Biochemist: What surface does the binder cover on this target, a response regulator from Haloarculaceae?

Structural biologist: A largely hydrophobic patch of strand and flanking helices, with arginines at its edge and the C-terminal tail alongside. All the structures and outcomes we discuss are computed, and none is measured.

Biochemist: The target sequence is MAADRSADRVPDRDVAPVEVLMVEDNPGDARLAEEAFDALDRLVELTVVADGTAALDRLLSTDSAPPALVLLDLDLPDITGRNVLERLKSEPTVRHIPVVVFSSSDDPADIRETYDHHANAYMTKPRDADEFFRAIRRLDAFWFSTAALPGGGDA

The starting design, a 67-residue minibinder, is PPPPLFYLFNSPLFFRMVTIFLNNPIEELIEEMEEILKEAPEDQKEFFRRIFEEYKKVVEEEEAEEQ

Predicted structure:
């Protein structure tokens, strides 16, 4: 946590980084996410894992702090994303972590199924970078702003 | 004990509201939020109203930065 992290910084430089875990095997989408989070006024530490096993290993590990939010891509050819979601929401120590599903599908059946597996929100993969940056900005404002979460105030 | 809002974070109205907020232009979002407030059970309206006010602040900040 060097003092040199002041470029593009939020006024609260004493605040620890917000940790986000992204489950995404597409390097292009991962790079876009890194750029979008770097553009925020908030210091975000983005960790990207390429499959559900790595995600579960990270989330259930006792050696690292859990992330504040999970971005879970379901556009993989397997069902691992759903298994990750089910495991997270069944585990008492991490089931409170918000999971935002990130998928190219806009099919209402897919969106409903995601809700049925207890995702907290669904984000359709944006068609261009500007929509991606806007979505990430809004995700930050909602989940990382102290005004949006009851436990996140000055306490 | 778990956060008091855990049940609200799992509700279909919450999922719908945040999903609309993440994916849509601000003007469409405001219309949908008013419908969500009308649909919300009475004991949940204050939670959703608070979230709605936060989304309105985000709109105001976006407009101020785009001037």
């Amino acid at each position: 946590m060097a003092a040199d992290r002041s470029a593009d910084r939020v006024p609260d430089r004493d605040v620890a980084p917000v940790e986000v875990l992204m489950v995404e095997d597409n390097p292009g989408d991962a790079r876009l996410a890194e750029e979008a989070f770097d553009a925020l006024d908030r210091l975000v530490e983005l960790t990207v894992v390429a499959d559900g096993t790595a995600a579960l290993d990270r989330l259930l590990s006792t050696d690292s702090a859990p992330p504040a939010l999970v971005l879970l891509d379901l556009d993989l050819p397997d069902i691992t994303g759903r298994n990750v979601l089910e495991r997270l929401k069944s585990e008492p120590t991490v089931r409170h972590i918000p999971v935002v599903v990130f998928s190219s599908s806009d099919d209402p059946a897919d969106i409903r199924e995601t809700y049925d597996h207890h995702a907290n929100a669904y984000m359709t993969k944006p068609r261009d970078a500007d929509e991606f940056f806007r979505a990430i900005r809004r995700l930050d404002a909602f989940w990382f702003s102290t005004a949006a979460l009851p436990g996140g105030g000055d306490a | 004990p778990p956060p008091p809002l855990f049940y609200l974070f799992n509700s279909p109205l919450f999922f719908r509201m945040v999903t609309i907020f993440l994916n849509n232009p601000i003007e469409e979002l405001i219309e949908e939020m008013e419908e969500i407030l009308k649909e919300a059970p009475e004991d949940q309206k204050e939670f959703f109203r608070r979230i709605f006010e936060e989304y309105k602040k985000v709109v105001e900040e976006e407009e101020a930065e785009e001037q």

How do they meet?

Structural biologist: The binder's second helix lays Phe14, Phe15, Val18 and Leu22 on the patch, while its first and fourth helices add contacts around it. Each step is compared with the baseline, the best design so far.

Biochemist: The first step swaps binder Ile51, in the fourth helix, to Asn. What happens?

Structural biologist: The prediction is essentially unchanged, so the baseline stays. Ile51 rests against the target's Phe142, whereas the polar Asn only grazes it. That hydrophobic contact appears dispensable.

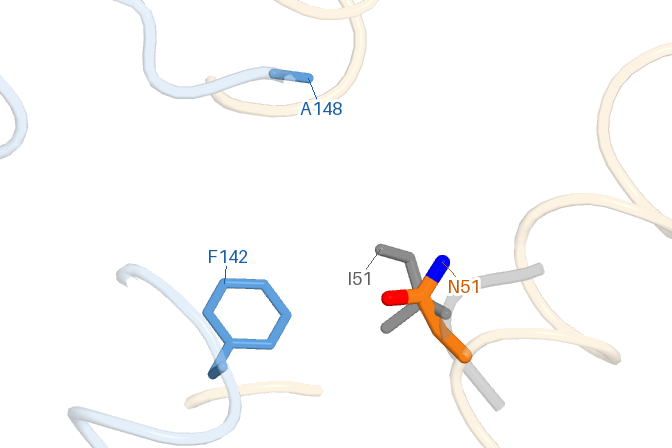
Ile51 to Asn near target Phe142 and Ala148, with the old side chain gray, the new one orange and target residues blue. Only one of the repeated predictions is pictured each time, with dashes for its possible hydrogen bonds; the text counts only contacts that most of the models share.

Biochemist: What about Ser11 to Val, in the loop before the binder's second helix?

Structural biologist: No real predicted change, and Ser stays. Val turns a glancing contact with target Tyr115 into proper packing, but binder Phe6 leaves target His96, and binder Phe9 loses its backbone hydrogen bond to target Asn120. These effects may cancel.

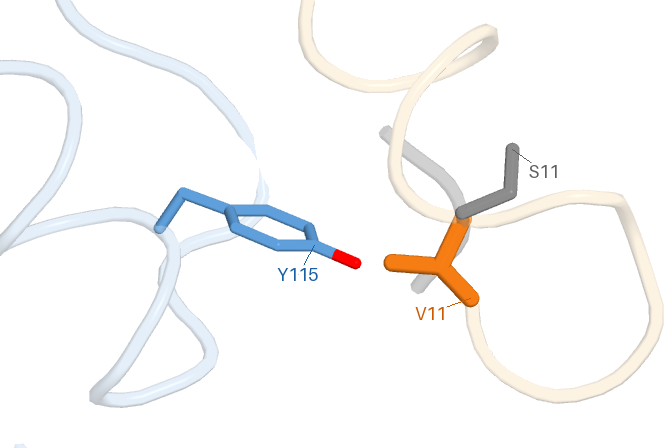
Ser11 to Val beside target Tyr115.

Biochemist: And Leu29 to Ile, in the binder's third helix?

Structural biologist: That is a predicted gain and becomes the baseline. Leu has no lasting contact with the target, and Ile merely brushes its Arg138. Elsewhere, binder Phe47 and Ile51 meet Pro150 and Leu149, respectively, in the target's tail. The benefit may be indirect, through how the binder's helices settle together.

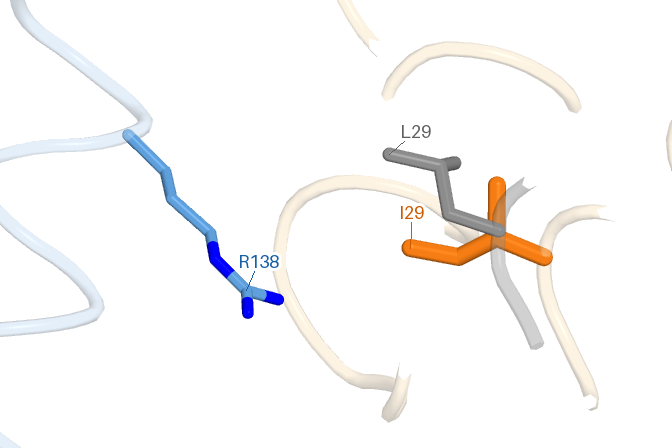
Leu29 to Ile near target Arg138.

Biochemist: Suppose Leu5 goes to Arg in the binder's first helix, and Val59 to Gln in its fourth?

Structural biologist: The pair brings a predicted loss and is dropped. Arg5 leans on target Leu149, where Leu only skimmed the tail, but Gln59 gives up Val's packing against target Arg138. Binder Ile51 also loses Leu149, and a salt bridge to target Arg137 passes from binder Glu62 to Glu65. Both swaps replace hydrophobic side chains with polar ones, and we cannot tell which is responsible.

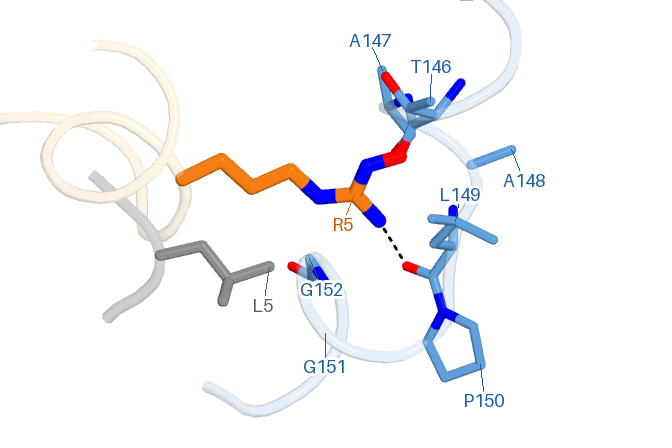
Leu5 to Arg beside the target's tail, from Thr146 to Gly152.

Biochemist: How does Tyr55 to Phe fare, in the binder's fourth helix?

Structural biologist: It comes out level in the prediction, so Tyr remains. Tyr lies against target Ala141, Phe142 and Leu149 and hydrogen bonds to the Phe142 backbone. Phe, lacking the hydroxyl, retains just the packing on Phe142, which suggests the hydrogen bond contributes little.

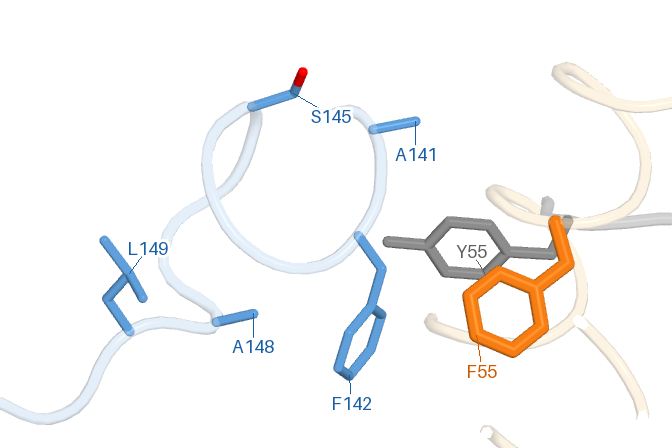
Tyr55 to Phe near target Ala141, Phe142 and Leu149.

Biochemist: Now take binder Phe15 to Tyr, together with Val58 to Thr and Val59 to Trp in the fourth helix.

Structural biologist: A predicted loss, and none is kept. In the baseline, Phe15 nestles among target Ile111, Tyr115 and the stretch from Ala119 to Tyr122, while Val58 touches target Ala141 and Val59 touches Arg138. The variant cannot be placed reliably on the target, so there are no new contacts to read. Burying a hydroxyl or fitting in the bulky Trp could each be costly.

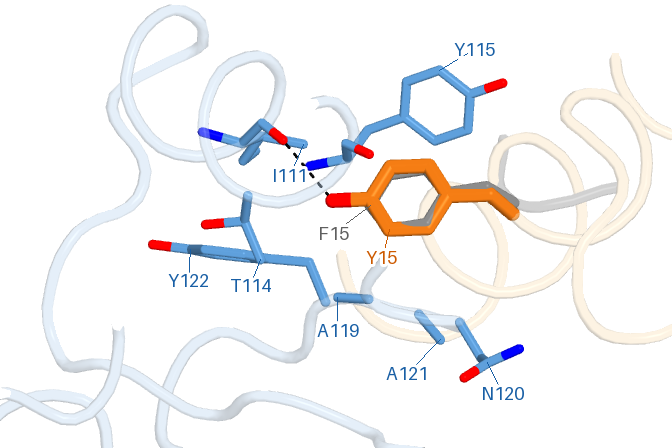
Phe15 to Tyr among target Ile111, Tyr115, Ala121 and Tyr122.

Biochemist: Back in the binder's loop, what does Ser11 to Gly do?

Structural biologist: The predicted result is a tie, leaving the baseline alone. Gly, like Ser, hardly reaches target Tyr115, and binder Phe47 slips off target Pro150. With Ser, Val and Gly all comparable, this side chain seems to matter little.

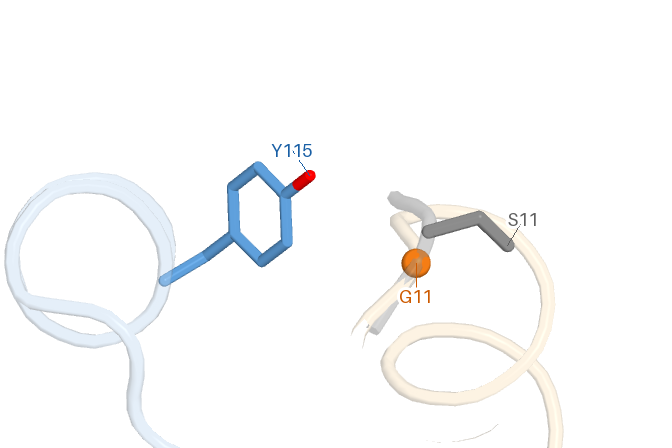
Ser11 to Gly beside target Tyr115.

Biochemist: And its neighbor Pro12 to Glu, at the start of the second helix?

Structural biologist: This step gives a predicted gain, and Glu12 is carried forward. It keeps Pro's packing against target Tyr115 and adds a backbone hydrogen bond to that residue. Unlike Pro, Glu has a backbone NH to donate, which may explain the benefit. Farther off, binder Tyr55 gains a hydrogen bond to target Thr146, while Phe47 loses target Pro150.

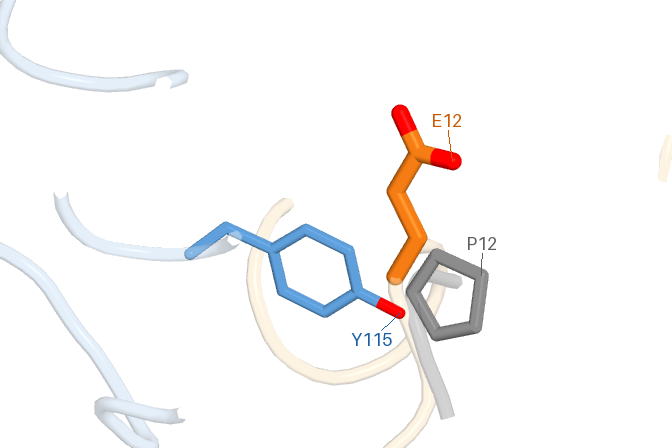
Pro12 to Glu beside target Tyr115.

Biochemist: What comes of Phe6 to Ile in the binder's first helix, with Val18 to Ala in its second?

Structural biologist: Neither gain nor loss is predicted, so both are set aside. Ile6 lets go of target His96. Val18 contacts target Ala121 and Phe142, while Ala18 contacts Phe142 and Trp143. Binder Leu5 and Phe47 also pick up target Pro150, perhaps compensating for the smaller side chains.

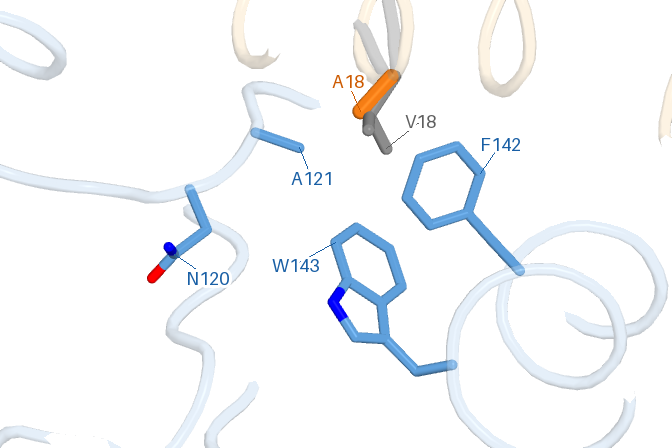
Val18 to Ala near target Ala121, Phe142 and Trp143.

Biochemist: How about binder Phe15 to Trp on its own?

Structural biologist: The result is a predicted loss, so Phe15 stays. Trp keeps target Asn120 and Ala121 but trades Ile111, Ala119 and Tyr122 for Pro98 and Phe142, and the binder shifts. A new backbone hydrogen bond to target Tyr115 does not rescue it. I infer that the pocket fits a plain phenyl ring closely and cannot take the larger indole in the same way.

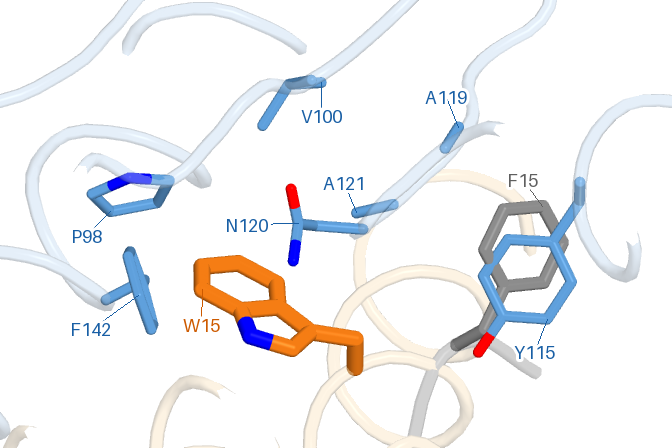
Phe15 to Trp near target Pro98, Tyr115, Ala121 and Phe142.

Biochemist: Next is Phe14 to Lys in the binder's second helix, plus Glu54 to Asn in its fourth.

Structural biologist: Together they produce a predicted loss and are discarded. Phe14 sits against target Phe142 and Trp143, whereas Lys finds no stable partner and the binder moves. Asn54 hydrogen bonds to the backbone of target Ala141, where Glu only brushed Thr146. A charge plausibly suits that aromatic surface poorly, though this step doesn't separate the swaps.

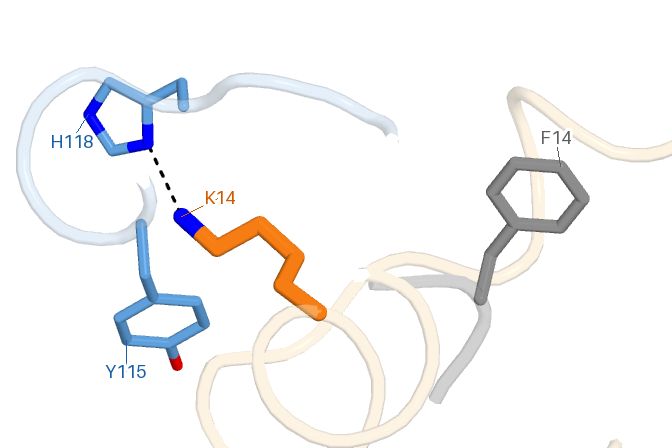
Phe14 to Lys near target Tyr115 and His118, with the old binder laid onto the new pose.

Biochemist: What if Phe9 goes to Met in the binder's first helix, along with Ile51 to Asn again?

Structural biologist: The predictions show a gain, and both join the baseline. Phe9 lies on target Leu149 and Pro150, while the flexible Met reaches Trp143 and makes a backbone hydrogen bond to Asn120. Asn51 again loosens the contact with target Phe142, and binder Tyr55 loses its hydrogen bonds to the target. Asn51 alone was neutral earlier, which points toward Met9, but that was on a different baseline.

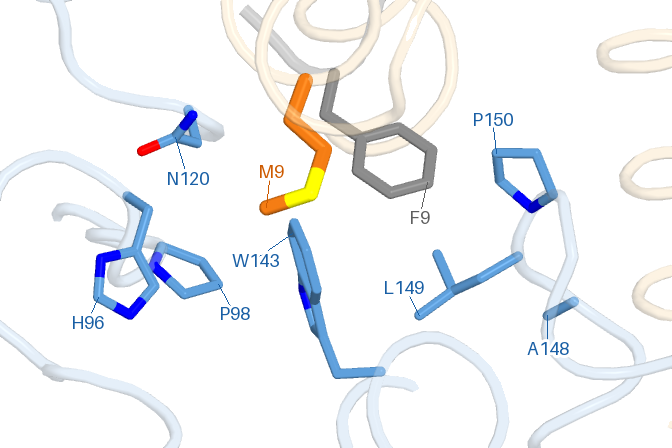
Phe9 to Met near target Asn120, Trp143, Leu149 and Pro150.

Biochemist: Then consider binder Phe14 to Tyr and Leu22 to Ile in the second helix, with Arg50 to Tyr in the fourth.

Structural biologist: That combination is a predicted loss, and the baseline stands. Tyr14 holds target Trp143 but loses Phe142. Ile22 meets target Met123 in place of Arg138 and Leu139, and Tyr50 forfeits Arg's salt bridge to target Asp154. Each swap removes a contact, so any of them could contribute.

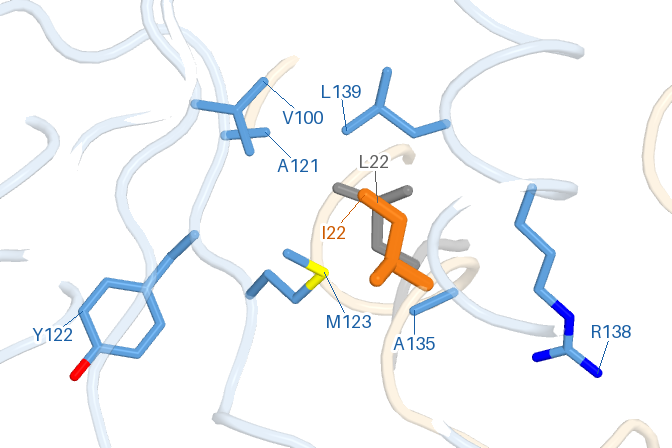
Leu22 to Ile near target Met123, Arg138 and Leu139.

Biochemist: What about Tyr55 to Leu, Glu62 to Val and Glu66 to Thr, all in the binder's fourth helix?

Structural biologist: A gain is predicted, making this the new baseline. Leu55 keeps target Phe142 but loses Arg138. Val62 rests on target Arg137, giving up Glu's salt bridge to Arg138, and Thr66 gives up one to Arg134. The contacts don't explain this improvement.

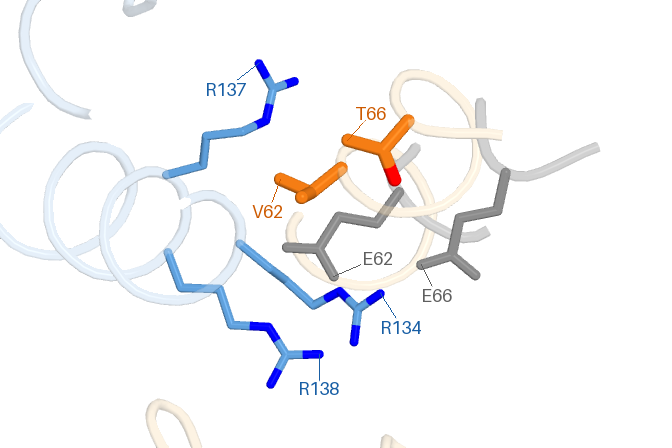
Glu62 to Val and Glu66 to Thr near target Arg134, Arg137 and Arg138.

Biochemist: And if binder Leu55 goes to Ile while Val62 goes back to Glu?

Structural biologist: We get a predicted gain, and both are kept. Ile55 contacts target Phe142 just as Leu does. Glu62 again lies along target Arg134 and Arg138 and restores the salt bridge to Arg138. An acid suits that basic edge, but the change of shape at position 55 could also be what helps.

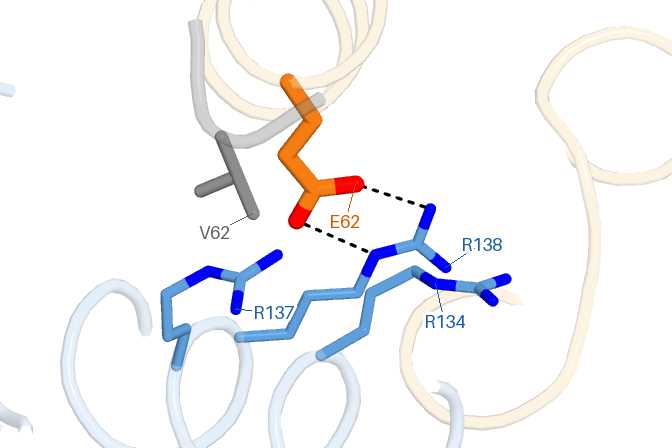
Val62 to Glu near target Arg134, Arg137 and Arg138.

Biochemist: How does binder Arg50 to Tyr do when paired with Glu62 to Trp?

Structural biologist: It ends in a predicted loss, so neither is adopted. Tyr50 packs against target Pro150, where Arg only grazed Ala147. Trp62 spreads over target Arg137, Arg138 and Ala141 but cannot form a salt bridge. Since Val62 appeared in a gain without that bridge, Trp's bulk or Tyr50 may matter more than the missing charge.

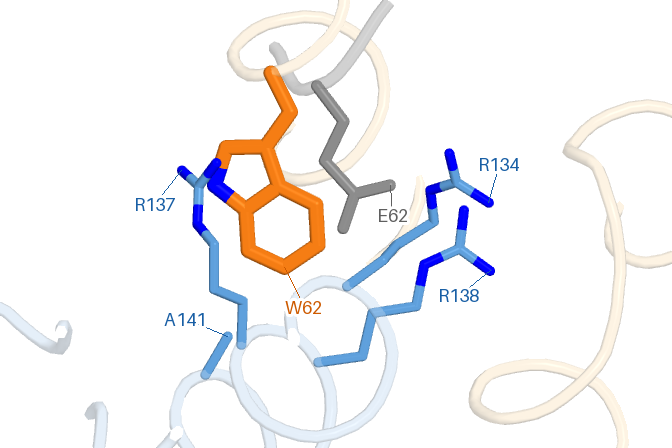
Glu62 to Trp near target Arg134, Arg137, Arg138 and Ala141.

Biochemist: Which design is best overall?

Structural biologist: The one carrying Phe9 to Met, Pro12 to Glu, Leu29 to Ile, Ile51 to Asn, Tyr55 to Ile and Glu66 to Thr. It shows a large predicted gain over the start, with a confidently modelled interface.

Its sequence is PPPPLFYLMNSELFFRMVTIFLNNPIEEIIEEMEEILKEAPEDQKEFFRRNFEEIKKVVEEEEAETQ

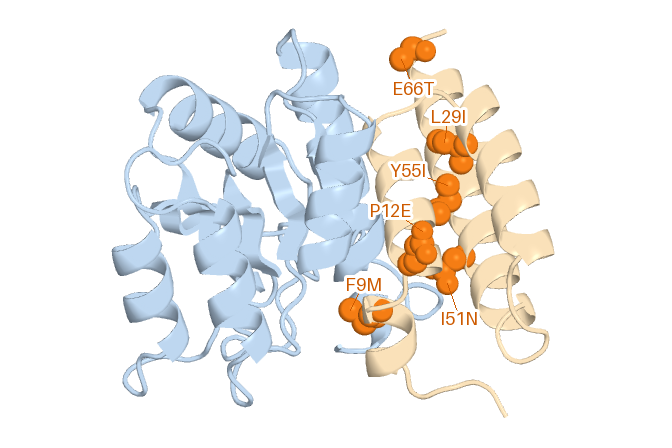
The final complex, with the target pale blue, the binder pale orange and side chains that differ from the start as orange spheres.

Biochemist: So what does this target want from a binder?

Structural biologist: The predictions favor a hydrophobic second helix, with Phe15 in the pocket by target Ile111, Tyr115 and Tyr122, Phe14 against target Phe142 and Trp143, and Leu22 by target Leu139. Binder Thr19, Phe21, Asn23 and Asn24 supply hydrogen bonds to the target's strand and Arg138, though no step tests them.

Around that core, they favor Glu over Pro at binder position 12, for a backbone bond to target Tyr115, and Ile at 29. The best design also has a flexible Met9 near target Asn120, an aliphatic side chain at 55 against Phe142, and Glu62 facing Arg138, all supported by combined swaps. Binder positions 11 and 51 look tolerant.

The clearest thing to avoid is Trp at binder position 15. Tyr there, Lys or Tyr at 14, Ile at 22, Tyr at 50, Gln or Trp at 59 and Trp at 62 also warrant caution, although their predicted losses all come in company with other swaps.